# Substitutions in a nanobody against a Vibrio Hpt domain-containing protein

The target is an Hpt domain-containing protein from Vibrio: MSNTEFPILDQNVVDQVVSDTGIEILPLLIDSYLDESKIRLGNIAQAVESKDGETLEFEVHTLGSTSLAIGVEALGRLSRQIEHLCLEGKHDEAFALYPQVSELAERSHSALQTLKQGL

Starting nanobody, numbered sequentially rather than by an antibody scheme: QVQLVESGGGLVQAGGSLRLSCAASRRTSSILSMAWFRQAPGKEREFVAKIMFLASITTYGDSVKGRFTISRDKGKNTVYLQMDSLKPEDTAVYYCAAADKLILSVSPESLDYWGQGTQVTVSS

Backbone model:
Amino acid sequence: MSNTEFPILDQNVVDQVVSDTGIEILPLLIDSYLDESKIRLGNIAQAVESKDGETLEFEVHTLGSTSLAIGVEALGRLSRQIEHLCLEGKHDEAFALYPQVSELAERSHSALQTLKQGL
Amino acid sequence: QVQLVESGGGLVQAGGSLRLSCAASRRTSSILSMAWFRQAPGKEREFVAKIMFLASITTYGDSVKGRFTISRDKGKNTVYLQMDSLKPEDTAVYYCAAADKLILSVSPESLDYWGQGTQVTVSS
């Protein structure tokens, strides 16, 4: 637990996405991210339950990359941390972080819904 | 370093179809957009198709719209270019390109990584 946690949403990244794609595309990007991340999170939960480090590594890599790209910073960074543990063969440590992933994902999804509603 | 490997090129008769594939290596960095460009001998490189991975937003060059379809494999950093109703004018080296950002630009300067290309030849 760290007070140096990354923000749930990095507004600078969100602003850059809008600059690159247009404000009218942002709701579509948010909806697509919500759908995609729910699939990744389901696969992550299953990988943790079955102690499948290889699948976990793949899924957190994907979740991390898409999260950071749209400005879902804290979840993206946690996903990177888990990925690094998997790459180092520290699978039990990676599995132990899953409750934090689940909780942070809920907060991240709520923040994105709020952002979308204010457009 | 990202590596892009094209496959599926070859010789086909006019009116035929061909499917190109491009696979990107998995690394800690991620590919978020992929595109196809083509270049015929003596001509400028031409935009063919682009897909933004997150929302699956596709863009096509005017000369191929309605005939070509770009798609991706959701489980992998792989894209496909389905080319239908091929014409001799489609003869070119086809290049796969990629970027690690979400952008709609079809400019070649917006792509960070390029493959070595695959030859497509359409005979009449």

All structures and binding effects described here are computed predictions, and none has been measured.

## CDR3 and CDR1

The first variant, I103S in CDR3, outperforms the starting design in silico. Binder Ile103 has no stable partner, whereas Ser103 grazes target Asp20 and Thr21. Binder Leu104 also gains a backbone-to-backbone hydrogen bond with target Asp20, and binder Met52 settles against target Thr21. A small polar residue may let the loop approach more closely in this context. This variant becomes the parent, the design on which further substitutions are made.

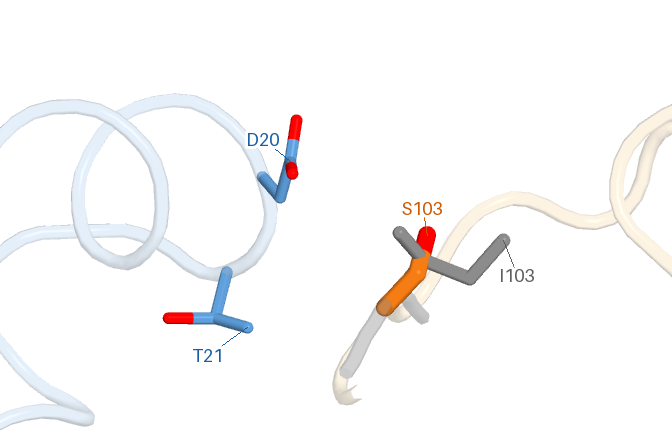
I103S beside target Asp20 and Thr21, with the old side chain in gray, the new one in orange and target residues in blue. These views use one predicted model apiece and draw its polar contacts as dashes; the text goes by what most predictions agree on, which may be fewer bonds.

T28I with S30T, both in CDR1, performs on a par with the parent. Binder position 28 makes no lasting contact as either residue. Binder Ser30 brushes target His61 and Ser65, while Thr30 brushes Ser65 and Arg80. Trading one marginal contact for another seems to add little, and the parent stays.

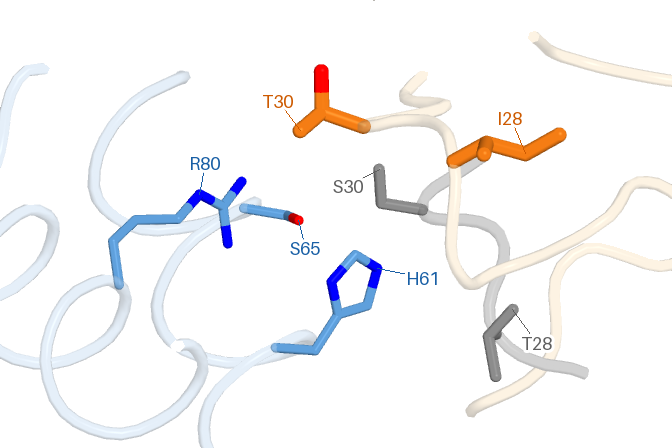
S30T and T28I with target His61, Ser65 and Arg80.

The calculation favors T28Y combined with L102I. Binder Tyr28 just reaches target His61, where Thr28 had no steady partner. In CDR3, Leu102 rests on target Ala69, while Ile102 also engages Leu29 and Ile70. Its different branching may fit this nonpolar patch better, although the two substitutions cannot be credited separately. Both carry forward, despite the loss of binder Met52's packing against target Thr21.

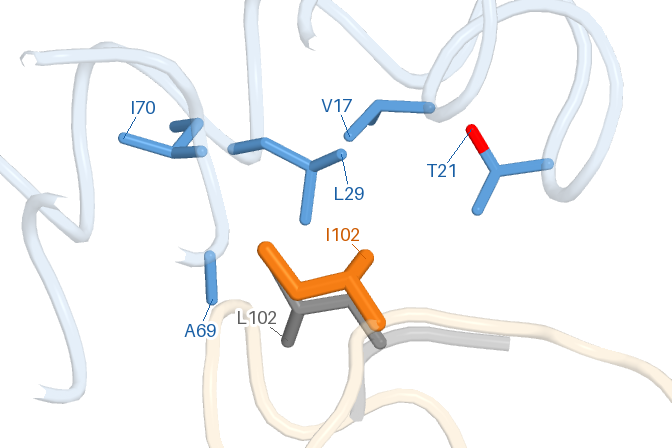
L102I among target Val17, Thr21, Leu29, Ala69 and Ile70.

Adding L32Q and L111F gives a variant that outperforms the parent in silico. In CDR1, Leu32 only skims target Thr66 and Ala69, but Gln32 sits against Ala69, a reminder that a polar side chain can pack too. CDR3 position 111 has no steady contact before or after. Elsewhere, binder Leu54 picks up target Ile70, and binder Ser103 closes in on target Asp20. Position 32 is the more obvious candidate for the gain, but an indirect effect of Phe111 is possible. The new parent keeps both.

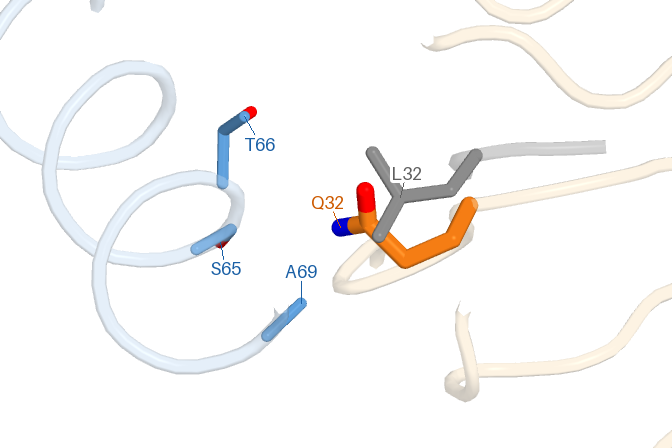
L32Q next to target Ser65, Thr66 and Ala69.

## CDR2 and the neighboring loops

L54F, in CDR2, is disfavored by the calculation. Binder Leu54 nestles among target Leu29, Ser32, Tyr33 and Ile70, all in helices. Phe54 keeps these partners and adds target Thr66, yet binder Ser103 loses its packing against target Asp20. One reading is that the larger, rigid ring shifts how the nanobody sits, so touching more of the target locally need not help overall. Leu54 is retained.

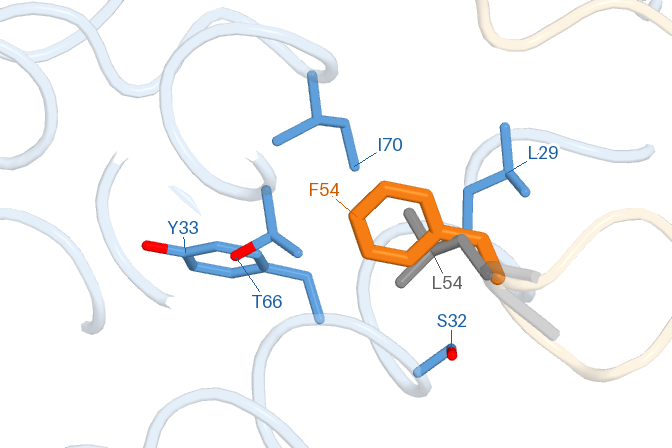
L54F with target Leu29, Ser32, Tyr33, Thr66 and Ile70.

V106T plus P108E leaves the prediction essentially unchanged. Neither CDR3 position holds a contact with the target before or after, which probably explains why added polarity, a new charge and the removal of a proline are tolerated. Neither substitution is kept.

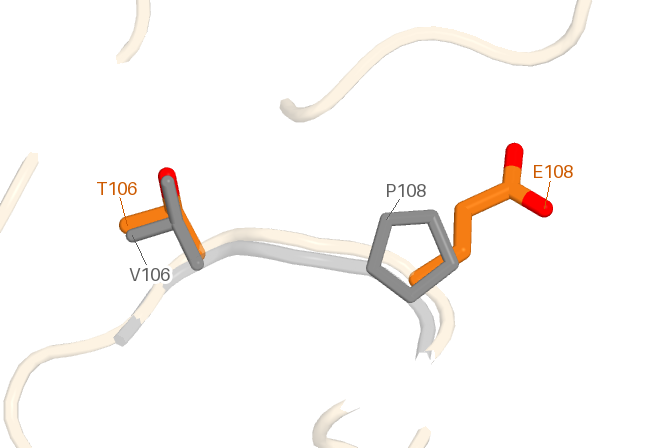
V106T and P108E, with no target residue near enough to be drawn.

Pairing S30N with I102L comes out level with the parent. Binder Asn30 replaces serine's glancing contacts with hydrogen bonds to target Ser65 and Arg80, and binder Gln32 also bonds to that serine. However, binder Leu102 holds target Val17, Ala69 and Ile70 without the Leu29 contact that Ile102 makes. In CDR2, Leu54 loses target Ile70, and Ala55 loses its backbone hydrogen bond to target Ser32. The gains and losses may cancel, and the parent is unchanged.

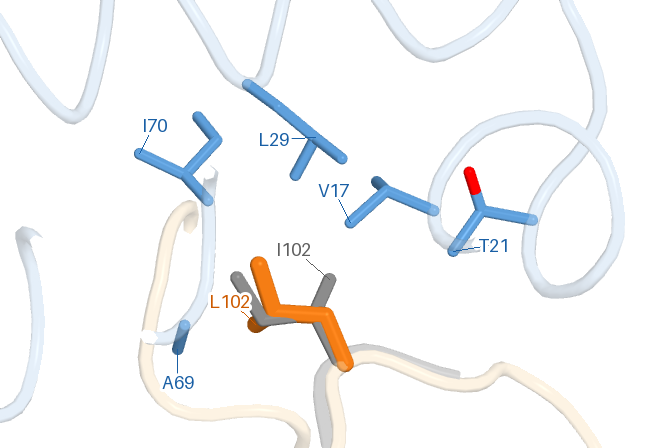
I102L with target Val17, Thr21, Leu29, Ala69 and Ile70.

The calculation neither favors nor disfavors A55T. Binder Ala55 lies against target Leu28 and bonds through its backbone to target Ser32. Thr55 keeps Leu28 and adds Leu29 but gives up the hydrogen bond. Neighboring binder Leu54 swaps target Leu29 and Ile70 for Glu36 and Thr66, and binder Ile102 loses target Val17. The extra bulk appears to redistribute contacts without improving the fit, so Ala55 stays.

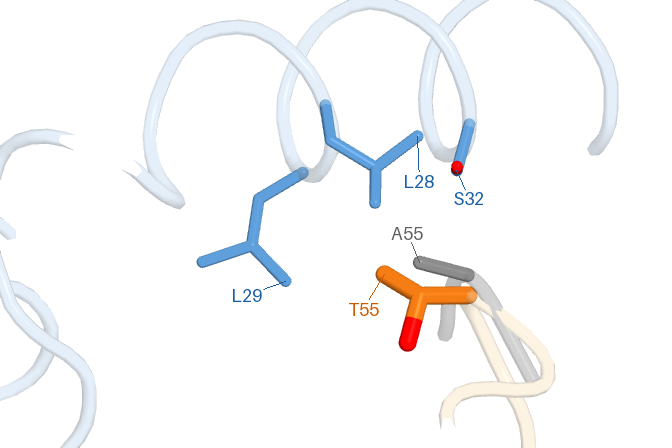
A55T beside target Leu28, Leu29 and Ser32.

With L54Y and I102M, the variant underperforms in silico by a wide margin. Binder Tyr54 retains target Ser32 and Tyr33, reaches Glu36 and hydrogen-bonds to Thr66, but leaves the nonpolar Leu29 and Ile70. Binder Met102 contacts those two residues while losing target Val17 and Ala69. Target Asp20 gains a salt bridge with binder Lys101 and loses its packing with binder Ser103. The new polar interactions apparently cannot make up for disturbing both hydrophobic anchors, though the share of each substitution is unknown. Both are dropped.

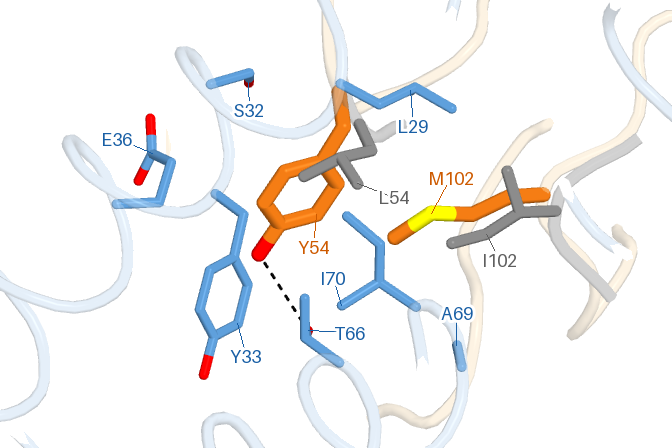
L54Y and I102M with target Leu29, Ser32, Tyr33, Glu36, Thr66, Ala69 and Ile70.

## CDR1 and the polar side of the site

R26M matches the parent in silico. Binder Arg26 leans on target Phe58, whereas Met26 finds no lasting partner. Losing that contact at no evident cost suggests that it contributes little to predicted binding. The parent keeps Arg26.

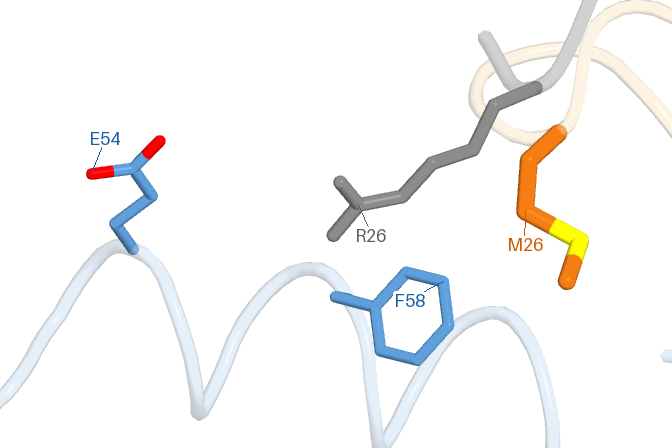
R26M near target Glu54 and Phe58.

The combination of S30D, S33G and S103I also ties with the parent. Binder Asp30 goes beyond serine's light contacts, forming a hydrogen bond to target Ser65 and a salt bridge with the positively charged Arg80. Binder Gln32 gains a bond to target Ser65, while binder Ala55 loses its backbone bond to target Ser32. Binder position 33 has no steady contact either way, and Ile103 lies against target Asp20 just as Ser103 does. Since serine was favored at 103 earlier, reverting it may offset a gain in CDR1, or that position may now matter less. None of these substitutions is adopted.

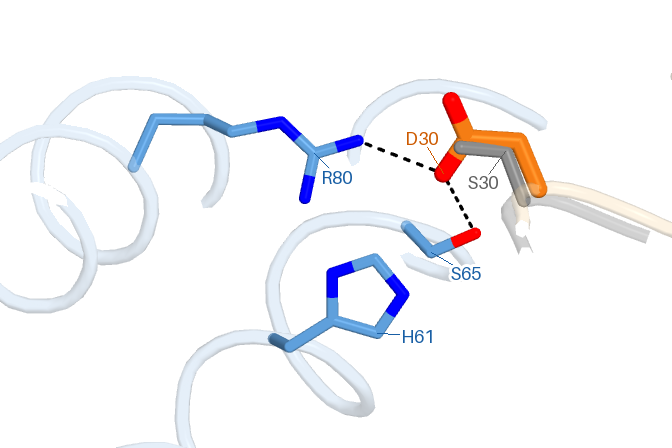
S30D with target His61, Ser65 and Arg80.

## Contacts around target Ser65, Ala69 and Leu29

On its own, Q32V underperforms the parent in silico. Binder Gln32 fits against target Ala69, but the shorter, branched valine hardly reaches it, and binder Ile102 loses target Leu29. This single substitution shows that position 32 matters to the prediction, and suggests that reach and shape count for more here than hydrophobicity. Gln32 remains.

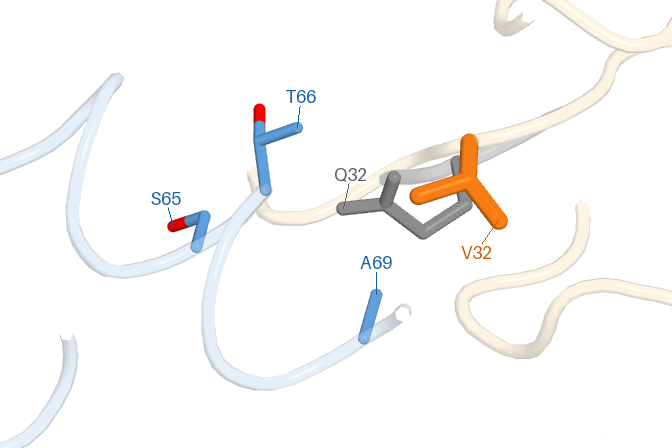
Q32V next to target Ser65, Thr66 and Ala69.

The calculation disfavors R26Y together with L54T. Binder Tyr26 lacks arginine's contact with target Phe58. Binder Thr54 keeps only target Leu29, giving up Ser32, Tyr33 and Ile70. Because R26M shed the Phe58 contact without penalty, the likelier cause is that the small, polar threonine underfills leucine's site, although a cost from Tyr26 cannot be excluded. The variant is discarded.

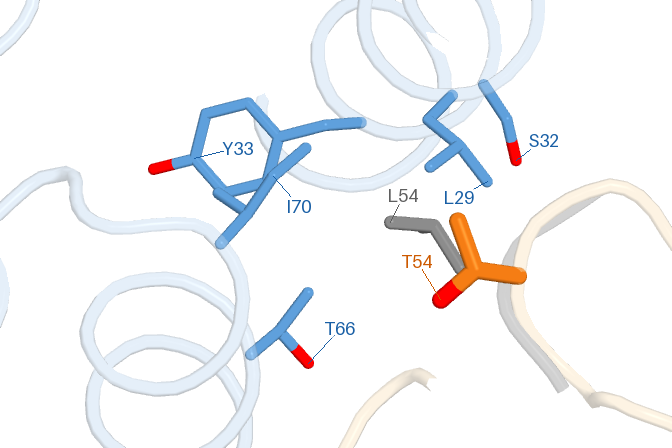
L54T with target Leu29, Ser32, Tyr33, Thr66 and Ile70.

Q32L and I102L, which restore the starting residues at these positions, underperform in silico. Binder Leu32 only grazes target Ala69, where Gln32 packed. Binder Leu102 keeps target Ala69 and Ile70 but lacks isoleucine's contacts with Val17 and Leu29. Binder Leu54 also loses target Ile70, and binder Ser103 loosens from target Asp20. This looser fit agrees with the earlier gains when Gln32 and Ile102 came in, without separating their effects. The parent stands.

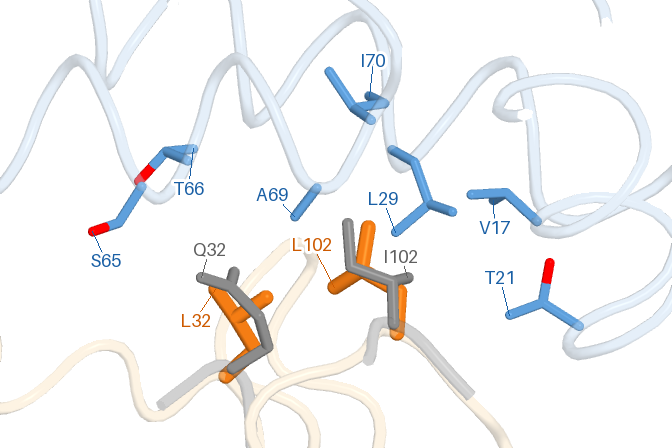
I102L and Q32L with target Val17, Thr21, Leu29, Ser65, Thr66, Ala69 and Ile70.

A variant carrying S30N, M52L and A99G is favored by the calculation. Binder Asn30 again turns serine's faint contacts into hydrogen bonds with target Ser65 and Arg80, as its longer amide side chain is well suited to do. In CDR2, Met52 skims target Thr21 and Leu29, and Leu52 only the latter. CDR3 position 99 has no steady contact in either form. As in the earlier Asn30 variant, binder Leu54 loses target Ile70 and binder Ala55 loses its bond to target Ser32. The new hydrogen bonds may pay off here because Ile102 is preserved, but Leu52 or Gly99 could also help by altering loop shape. All three are kept.

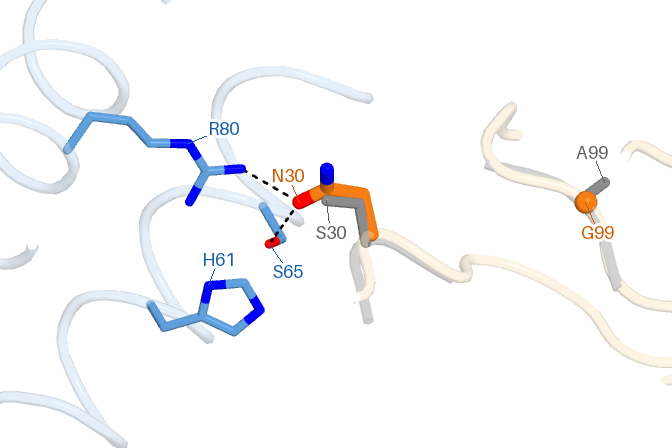
S30N and A99G with target His61, Ser65 and Arg80.

## The interface as a whole

This last variant is the best overall, and it far outperforms the starting design in silico. It carries T28Y, S30N, L32Q, M52L, A99G, L102I, I103S and L111F, and its interface is predicted with confidence.

Final sequence: QVQLVESGGGLVQAGGSLRLSCAASRRYSNIQSMAWFRQAPGKEREFVAKILFLASITTYGDSVKGRFTISRDKGKNTVYLQMDSLKPEDTAVYYCAAGDKISLSVSPESFDYWGQGTQVTVSS

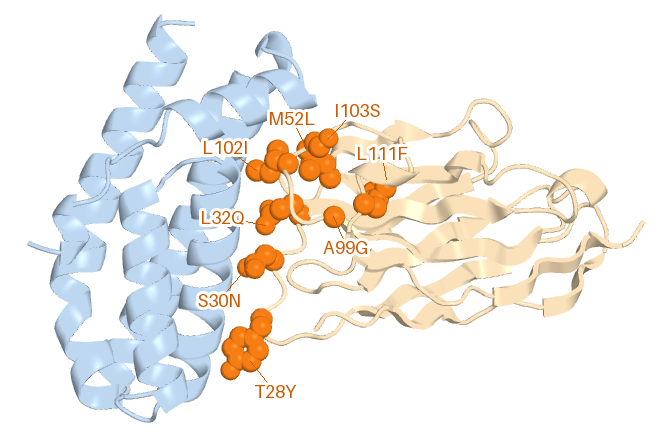
The whole final complex, with the target in pale blue, the binder in pale orange and side chains that differ from the start as orange spheres.

The predictions favor medium-sized aliphatic side chains on the target's nonpolar helical surface. Binder Leu54 covers target Leu29, Ser32 and Tyr33, while binder Ile102 covers target Val17, Leu29, Ala69 and Ile70. Around them, binder Ala55 and Ile57 rest on target Leu28, and binder Gln32 supplies the reach to target Ala69.

On the flanks, the favored designs use neutral polar residues. In CDR3, a small Ser103 sits against target Asp20, while binder Leu104 bonds to that residue's backbone and lies on target Thr21. In CDR1, Asn30 bonds to target Ser65 and Arg80, though its benefit appears only in combination. The final model also pairs binder Arg27 with target Glu57 in a salt bridge, rests binder Tyr28 on target Leu87 and links binder Ser29 to target His61 by a backbone hydrogen bond, none of which is tested alone. The substitutions tried at binder positions 55, 106 and 108 make little difference, as does methionine at 26.

The calculations argue against phenylalanine at binder position 54 and valine at 32. From combined substitutions, they also caution against tyrosine or threonine at 54, methionine at 102, and returning both 32 and 102 to leucine. Above all, they favor keeping Leu54, Ile102 and Gln32 in place and adding hydrogen bonds around them.